# Editing a minibinder against a Nostoc tetratricopeptide repeat protein

The target is a tetratricopeptide repeat protein from an unclassified Nostoc, possibly just one domain of it.

Target sequence: MVEIVGRTSLIVAAGIYHELGEVAKLQGNLDFAKQLYYKALQIYEDKEDWYNASDEYQGLGEIAKLKKNFDEAIVYFQKALDIRIELKISNKISATLIEYGKTLEQQNNYADALQFYIQVLCNDIKHRHNEEWIYEDIQCLARMLQQLGESQFQAIWREATSEECAGEFREAIWAARDRLETES

Starting binder: MDDDDDDDDRNRRPRSLRELVLKTGNSEVIEKLAEVVEKAEEDDSVDPDDILDTFFDIAFSFLS

In silico complex, binder last:
């Protein structure tokens, strides 16, 4: 197996920057995390390593969202999403879509957030992602049902899927919405 | 614990590197590690193995 010595120093640095950025974010050191993600991103883009560059865009979007810079977060999530769709990385597509939707939700843009959450659910089902991912999707959808009401929710669902929200998904979403109302 | 649920796809994030950094848990340690990497990035002659060795030595010193 070939070990790439000269180029490895930059790739090693980028990987370390990424991991330090992840930890800094978990510790709430958001400005430092942003610097670290950006350093990794510059290396990955210069190397045309789009797979890893998309991870840095995702991290930058999450930092921007945590800082409540929602327009900035959307720009970064869109960049991550475009790359991940091009590369067909289904699990990472779902991760970006859900964070994009949550950003729109925090802007009180519930109709657009719902569009994204429907895409997350469809992508998770299509690619057989695990039940815990689908459970989170249901919780996100339930919040939109609560905010928009049943009529608007179903109108948007029909627009997105050409069908009514029905069956087991409807039962799960409505039950989750009912729990939200009793807990408040 | 279901840790033998080894998701090799998920282990693309080296368990030892991230877990090691998390176990140190200290922002001062994170800053020192970033400084090591910055110096290595600025010095084209730095051997990648030296970067990794220094990184792990510093991180391990905070675990003991």
């Amino acid at each position: 197996m070939v070990e790439i010595v000269g180029r490895t120093s930059l790739i090693v640095a980028a990987g370390i920057y990424h991991e330090l950025g992840e930890v800094a974010k978990l510790q709430g050191n958001l400005d430092f995390a942003k610097q670290l993600y950006y350093k990794a991103l510059q290396i990955y883009e210069d190397k045309e390593d789009w797979y890893n560059a998309s991870d840095e865009y995702q991290g930058l979007g999450e930092i921007a969202k945590l800082k409540k810079n929602f327009d900035e977060a959307i720009v970064y999530f869109q960049k991550a999403l475009d790359i991940r769709i091009e590369l067909k990385i289904s699990n990472k597509i779902s991760a970006t879509l859900i964070e994009y939707g949550k950003t729109l939700e925090q802007q009180n843009n519930y109709a657009d957030a719902l569009q994204f959450y429907i895409q997350v659910l469809c992508n998770d089902i299509k690619h057989r992602h695990n039940e815990e991912w689908i459970y989170e999707d249901i919780q996100c959808l339930a919040r939109m049902l609560q905010q928009l009401g049943e009529s608007q929710f179903q109108a948007i669902w029909r627009e997105a899927t050409s069908e009514e929200c029905a069956g087991e998904f409807r039962e799960a979403i409505w039950a989750a919405r009912d729990r939200l109302e009793t807990e408040s | 614990m279901d840790d033998d649920d080894d998701d090799d796809d998920r282990n693309r994030r080296p368990r030892s590197l991230r877990e090691l950094v998390l176990k140190t848990g200290n922002s001062e340690v994170i800053e020192k590690l970033a400084e090591v990497v910055e110096k290595a990035e600025e010095d084209d002659s730095v051997d990648p193995d030296d970067i990794l060795d220094t990184f792990f030595d510093i991180a391990f010193s905070f675990l003991s």

All structures here are computed models, so every effect on binding is a prediction and not a measurement.

## Mutant 1: I30M/V37I/E41I

With I30M/V37I/E41I, predicted binding deteriorates relative to the running best, here the starting design. These edits make the binder's second helix greasier and remove a negative charge. Neither version settles into a reliable position on the target, so contacts cannot explain the drop. The starting design stays.

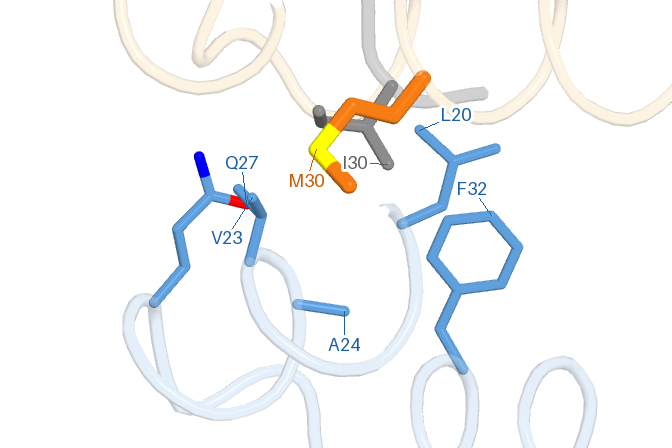
I30M near target Leu20, Val23 and Phe32, with the old side chain gray, the new one orange and target residues blue. These views use one predicted model apiece and draw its polar contacts as dashes; the description keeps to bonds found in a majority of the models.

## Mutant 2: R13Y/S27Q/V37Y

Put simply, R13Y/S27Q/V37Y is predicted to make this binder stick less tightly. The first and second helices each gain a bulky tyrosine, and binder Ser27 becomes a longer polar residue. The docking remains too uncertain to show why that hurts, and the edits are dropped.

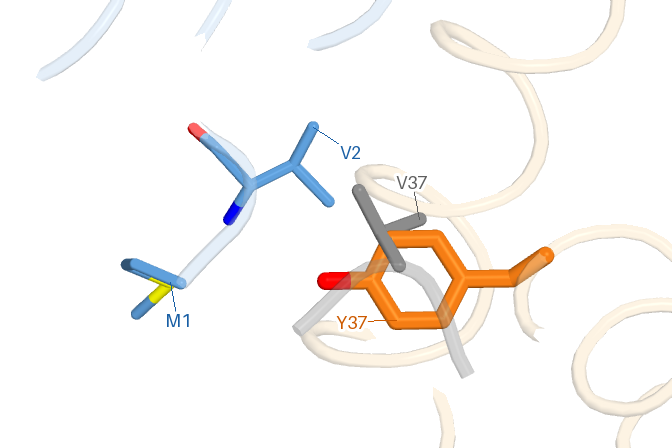
V37Y with target Met1 and Val2, the old binder laid onto the new pose.

## Mutant 3: L22M/A34K

Next comes L22M/A34K, and the result is a looser predicted binder than the running best. Methionine is a flexible substitute for leucine in the first helix, while lysine adds length and charge in the second. Again there is no trustworthy interface to interpret, and neither edit is kept.

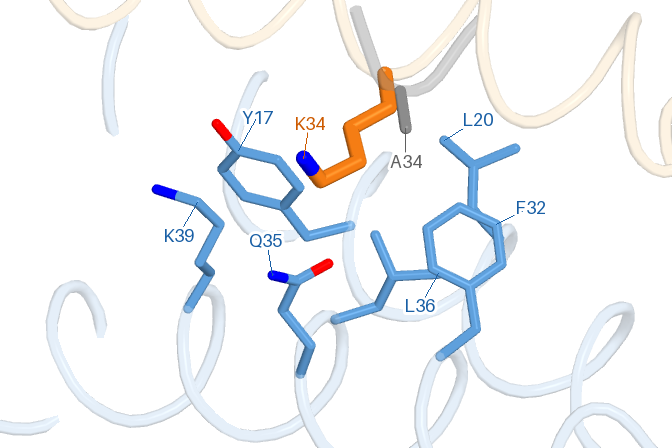
A34K near target Tyr17, Phe32, Leu36 and Lys39.

## Mutant 4: D8A

The binder with D8A should bind about as avidly as the running best, according to the model. Removing one charge from the binder's acidic N-terminal loop leaves its placement just as uncertain. Asp8 stays.

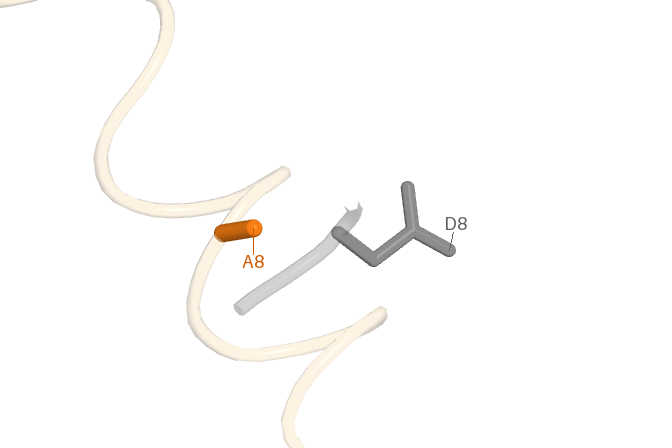
D8A, with no target residue close enough to be drawn.

## Mutant 5: E28A/P48A

Basically, E28A/P48A pushes predicted binding upward. The binder now has a defined pose, with Ala48 in its third helix resting against target Thr8 and Val12. Alanine restores the backbone NH that proline lacks, which may steady the helix while offering a small nonpolar surface. Ala28, in the second helix, makes no lasting target contact, though it could help indirectly. Both edits carry forward.

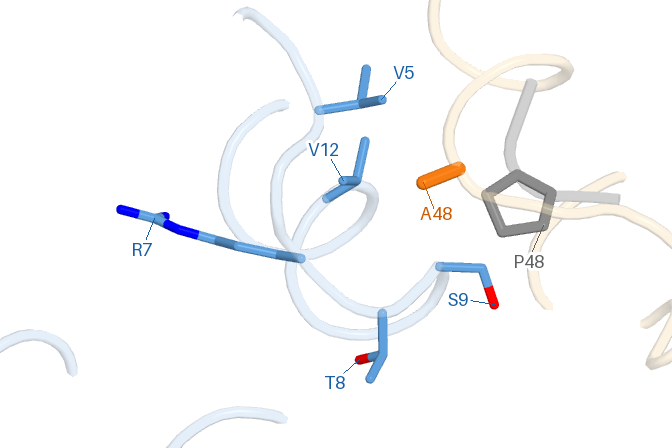
P48A beside target Thr8, Ser9 and Val12.

## Mutant 6: L52E

For L52E, predicted binding deteriorates relative to the running best. Binder Leu52, in the third helix, sits against target Val12, and with glutamate there the defined pose disappears. The likely reason is that a carboxylate pays to shed its water beside a hydrocarbon surface and gets no charged partner in return. Leucine stays.

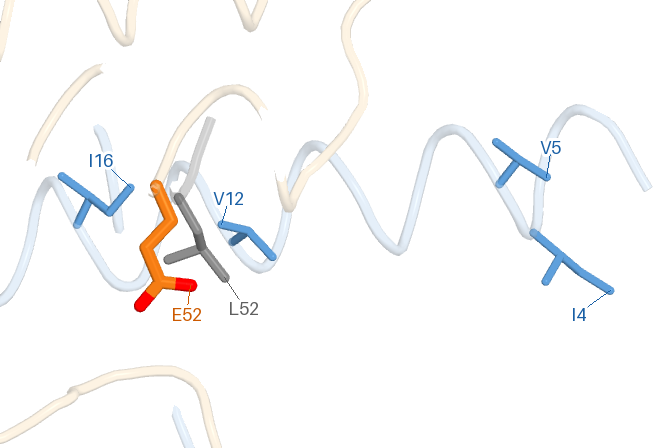
L52E near target Val12 and Ile16.

## Mutant 7: S27P/E31L/E38D

S27P/E31L/E38D makes the modelled binder stick far less tightly. In the running best's second helix, Ser27 grazes target Gln27 and Glu31 lies against target Phe32. Binder Glu38 has a backbone hydrogen bond with target Tyr17 and a salt bridge to target Lys39. The mutant has no reliable pose, so the damage cannot be traced to a particular edit. The set is discarded.

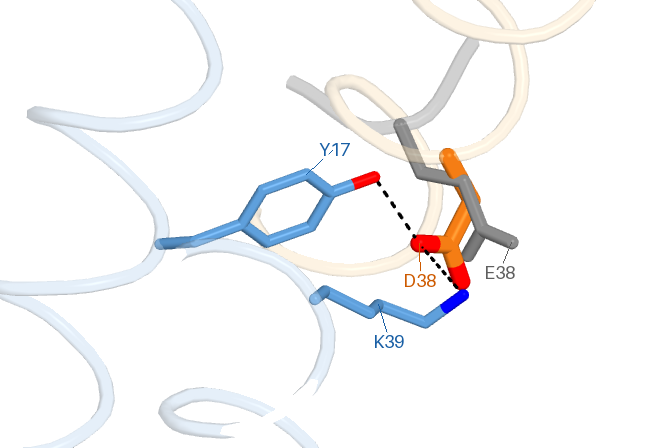
E38D with target Tyr17 and Lys39.

## Mutant 8: I30V/L33I/D47T

The mutant under evaluation is I30V/L33I/D47T, and it is predicted to bind more tightly than the running best. In the binder's second helix, Val30 keeps isoleucine's contacts with target Leu20, Val23 and Phe32, and Ile33 still meets target Leu20. In the binder's loop, Asp47 only brushes target Ser9, whereas Thr47 packs against target Val5.

Trading a charge for a partly nonpolar side chain plausibly suits that valine. But the pose also moves, and binder Glu41 loses its packing against target Tyr17, so the credit is hard to assign. All three edits carry forward.

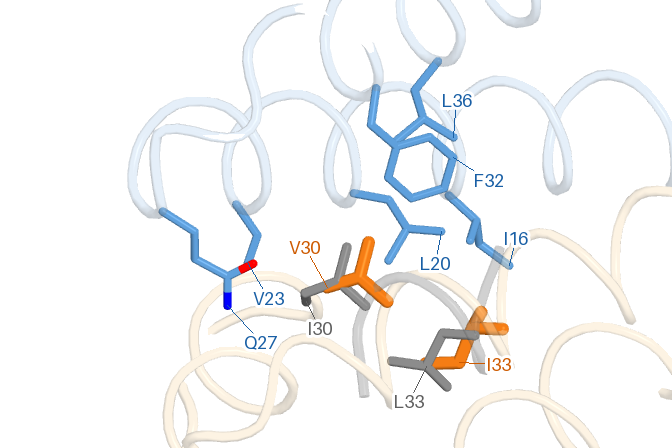
I30V and L33I near target Leu20, Val23 and Phe32.

## Mutant 9: R18L/A34V/E38Q

The binder with R18L/A34V/E38Q is expected to bind far less avidly than the running best. Binder Arg18, in the first helix, lies along target Glu19 and Glu22 and pairs with the former, while binder Glu38 pairs with target Lys39. Neither replacement can form a salt bridge. Valine also adds bulk where binder Ala34 skims target Tyr17, Leu20, Phe32 and Leu36. Lost charge pairing or crowding could explain why the pose dissolves. Nothing is kept.

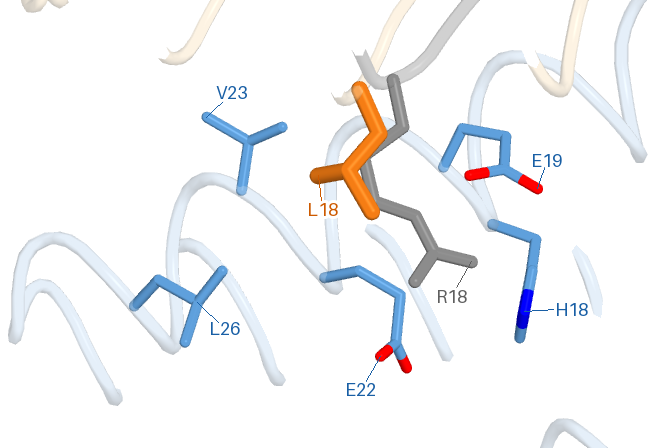
R18L near target Glu19, Glu22 and Val23.

## Mutant 10: E19A/S27P/V29A

E19A/S27P/V29A moves predicted binding upward. Binder positions 19 and 29 have no stable target contact before or after, and Pro27 grazes target Gln27 just as serine does. Elsewhere, binder Glu41 trades packing against target Leu10 for Tyr17.

These contacts explain little. The gain may come from the binder's own fold, since alanine favors helices and proline is often comfortable at the start of one. This becomes the running best.

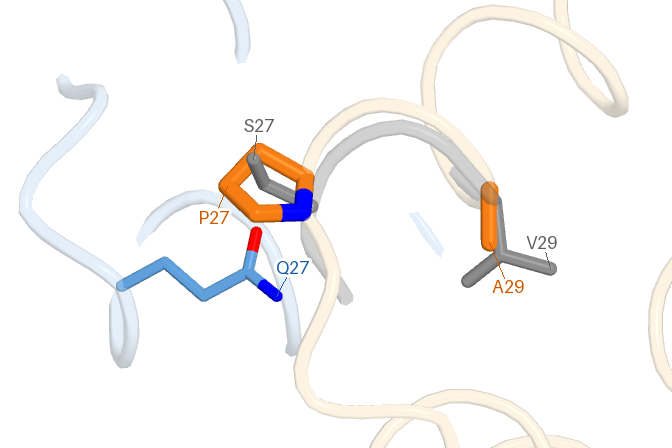
S27P and V29A with target Gln27.

## Mutant 11: E38D/E41V

With E38D/E41V, predicted binding improves on the running best. Binder Asp38 retains the salt bridge to target Lys39 and the backbone hydrogen bond with target Tyr17, and adds further hydrogen bonding to that tyrosine. Binder Val41 gives up glutamate's hydrogen bond to Tyr17 but still packs against it.

The pose shifts, and the second helix seems to divide the work well, with a short acid for the polar contacts and valine for the nonpolar ones. Both edits carry forward. With S27P and E38D now each part of an improvement, E31L looks the likeliest problem in mutant 7, although the backgrounds differ.

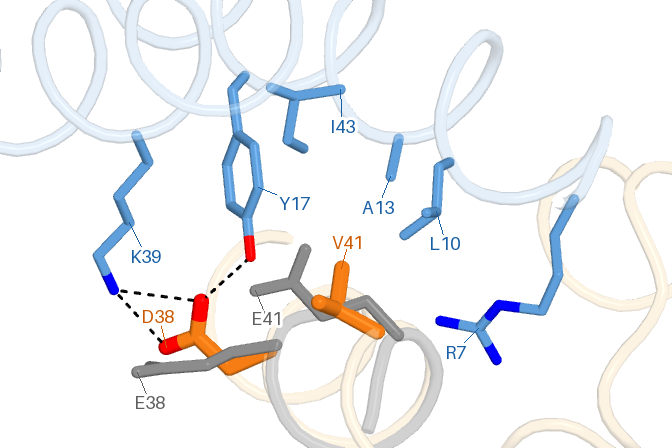
E41V and E38D near target Leu10, Tyr17 and Lys39.

## Mutant 12: M1V/D38Q/A48L

Put simply, M1V/D38Q/A48L makes the predicted grip far weaker. Binder Gln38 hydrogen bonds to target Tyr17 and Lys39 but loses the salt bridge and backbone bond. Binder Leu48 meets only target Val12, where alanine also reaches Thr8 and Ser9. The pose moves, and binder Val21, Pro27 and Val41 lose packing against target Leu20, Gln27 and Tyr17, respectively.

At the N-terminus, Val1 gains packing against target Ala95 and Trp133 and a backbone hydrogen bond with Glu136. That apparently cannot offset the losses, and the edits are dropped.

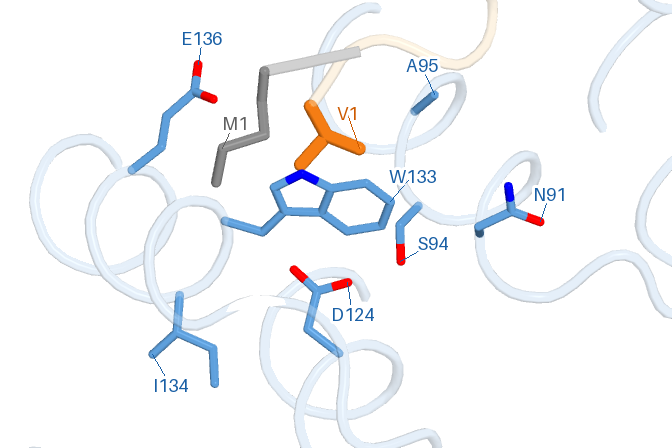
M1V near target Ala95, Trp133 and Glu136.

## Mutant 13: D44Q

D44Q gives a looser predicted binder than the running best. This binder loop position makes no lasting target contact with either side chain. The pose shifts, and binder Ala48 even gains a backbone hydrogen bond with target Ser9, so the contacts do not explain the loss. Aspartate may help shape the loop, and it stays.

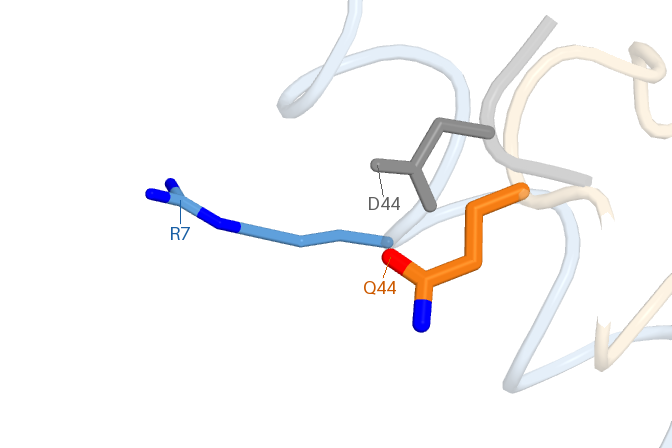
D44Q with target Arg7.

## Mutant 14: L22F/N26Q/D38F

The binder with L22F/N26Q/D38F is expected to bind far less avidly than the running best. Binder Phe38 packs against target Tyr17, Gln35, Leu36 and Lys39, but gives up aspartate's hydrogen bonds and salt bridge. Binder Phe22 keeps target Leu26 and loses Val23, while the loop's Gln26 grazes target Gln27 as before.

In the shifted pose, binder Ala34 gains packing against target Phe32 and binder Val41 leaves target Tyr17. Extra aromatic surface seems a poor trade for matched polar contacts, though no edit is isolated. None is kept.

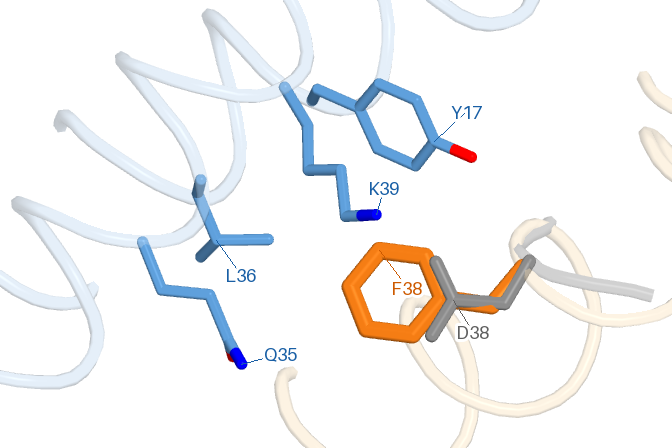
D38F among target Tyr17, Gln35, Leu36 and Lys39.

## Mutant 15: R18H/P27D/I33M

Basically, R18H/P27D/I33M pushes predicted binding sharply downward. Binder His18 hydrogen bonds to target Glu19, but loses arginine's salt bridge there and its reach to Glu22. Binder Asp27 replaces packing against target Gln27 with a hydrogen bond, and Met33 still meets target Leu20. The pose moves, taking binder Val30 off target Val23.

Histidine is shorter than arginine and mostly neutral, so it plausibly suits this acidic patch less well, though the other edits may contribute. The running best stands.

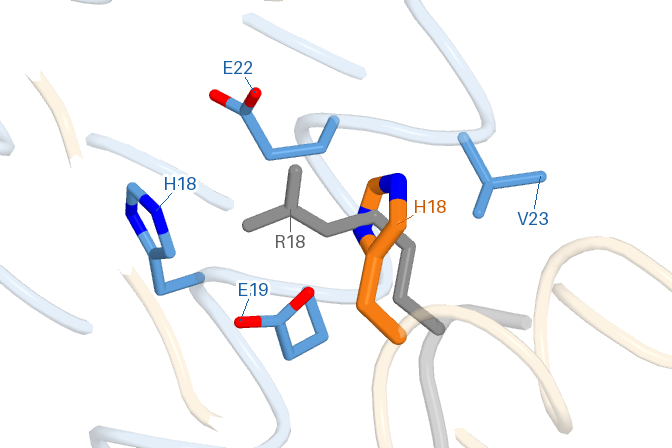
R18H near target Glu19 and Glu22.

## Mutant 16: D8H/A48L

For D8H/A48L, predicted binding deteriorates severely relative to the running best. Binder Asp8 now has a hydrogen bond and packing with target Tyr51, plus a salt bridge to target Lys92, whereas histidine only brushes the tyrosine. Binder Leu48 again keeps target Val12 while losing Thr8 and Ser9. As the pose shifts, binder Val21 leaves target Leu20 and binder Ile51 leaves target Ser9.

Both mutants containing A48L fare badly, suggesting that leucine is too large here, but each carries other edits. This pair is dropped.

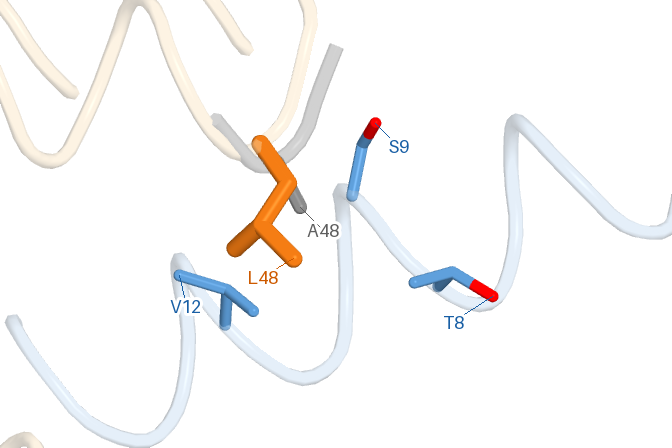
A48L beside target Thr8, Ser9 and Val12.

## Mutant 17: F55A

Put simply, F55A is predicted to make this binder stick more tightly. Phe55, in the binder's third helix, packs against target Ile16, which alanine hardly reaches. As the pose adjusts, however, binder Pro14 picks up Ile16, and binder Arg18 gains a salt bridge to target Glu22 and packing against target Val23.

The large ring may have been keeping the first helix from seating closely. Since this is a lone edit, the gain belongs to F55A, and it carries forward.

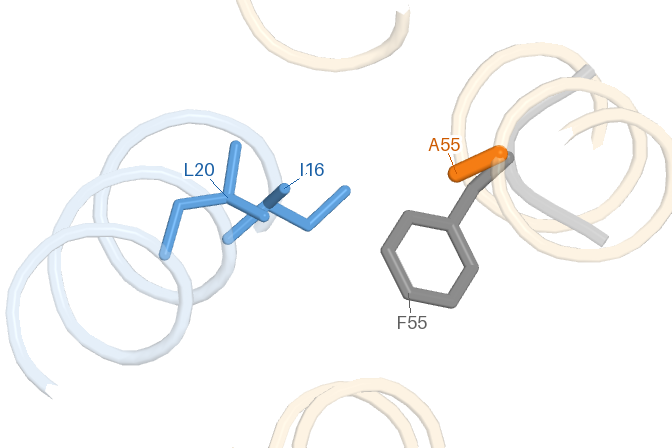
F55A near target Ile16 and Leu20.

## Mutant 18: L52H

The edit being evaluated is L52H, and the predicted binding is about as tight as the running best's. Binder Leu52 packs against target Val12 and Ile16, while histidine only skims them. Elsewhere, binder Arg12 gains packing against target Ile11, and binder Arg13 packs against target His18 and hydrogen bonds to target Tyr44.

Those gains may balance the loss. Given L52E in an earlier background, this position seems to tolerate a mostly neutral ring better than a negative charge. Leucine stays.

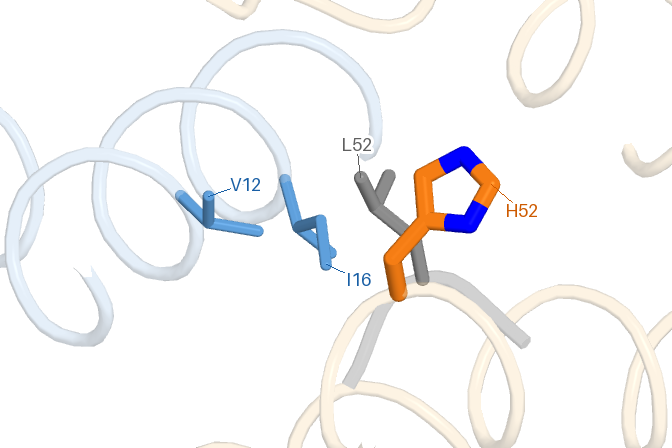
L52H beside target Val12 and Ile16.

## The overall best design

The best design is mutant 17, which carries E19A/S27P/E28A/V29A/I30V/L33I/E38D/E41V/D47T/P48A/F55A. Its predicted binding is far better than the starting design's, and its interface is modelled with confidence.

Final binder: MDDDDDDDDRNRRPRSLRALVLKTGNPAAVEKIAEVVDKAVEDDSVTADDILDTAFDIAFSFLS

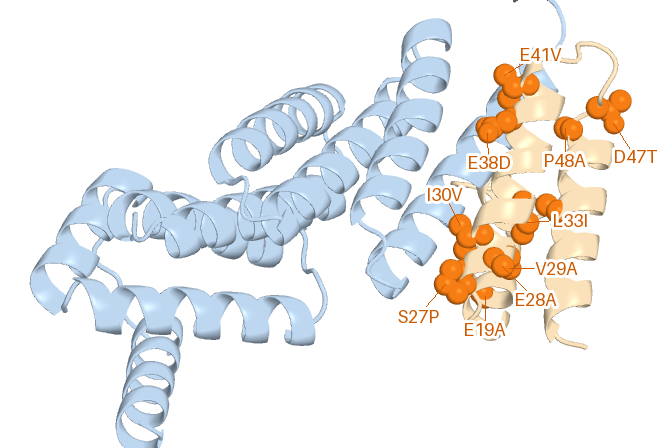
The final complex, with the target pale blue, the binder pale orange and side chains that differ from the start as orange spheres.

## What this target wants from a binder

The predictions favor compact nonpolar side chains along the target's N-terminal helices. Binder Leu17, Val21, Leu22, Val30, Ile33 and Val37 together cover target Ile16, Tyr17, Leu20, Val23, Leu26 and Phe32, with Pro14 also reaching Ile16 and Val41 meeting Leu10 and Tyr17. In the binder's third helix, Ala48, Ile51 and Leu52 cover target Thr8, Ser9, Val12 and Ile16.

Around that surface, the models favor matched charges: arginine at binder position 18 for target Glu19 and Glu22, and an acid at 38, aspartate in the best design, for target Lys39 and Tyr17. Every mutant that removes either charge fares far worse, though always alongside other edits. Binder Glu31, against target Phe32, and Asp44, in the loop, also look worth keeping.

The predictions argue against a negative charge at binder position 52, a bulky ring at 55 and, less certainly, a large side chain at 48. On this target, a smaller residue that lets the helices settle can be worth more than the contact a bigger one makes.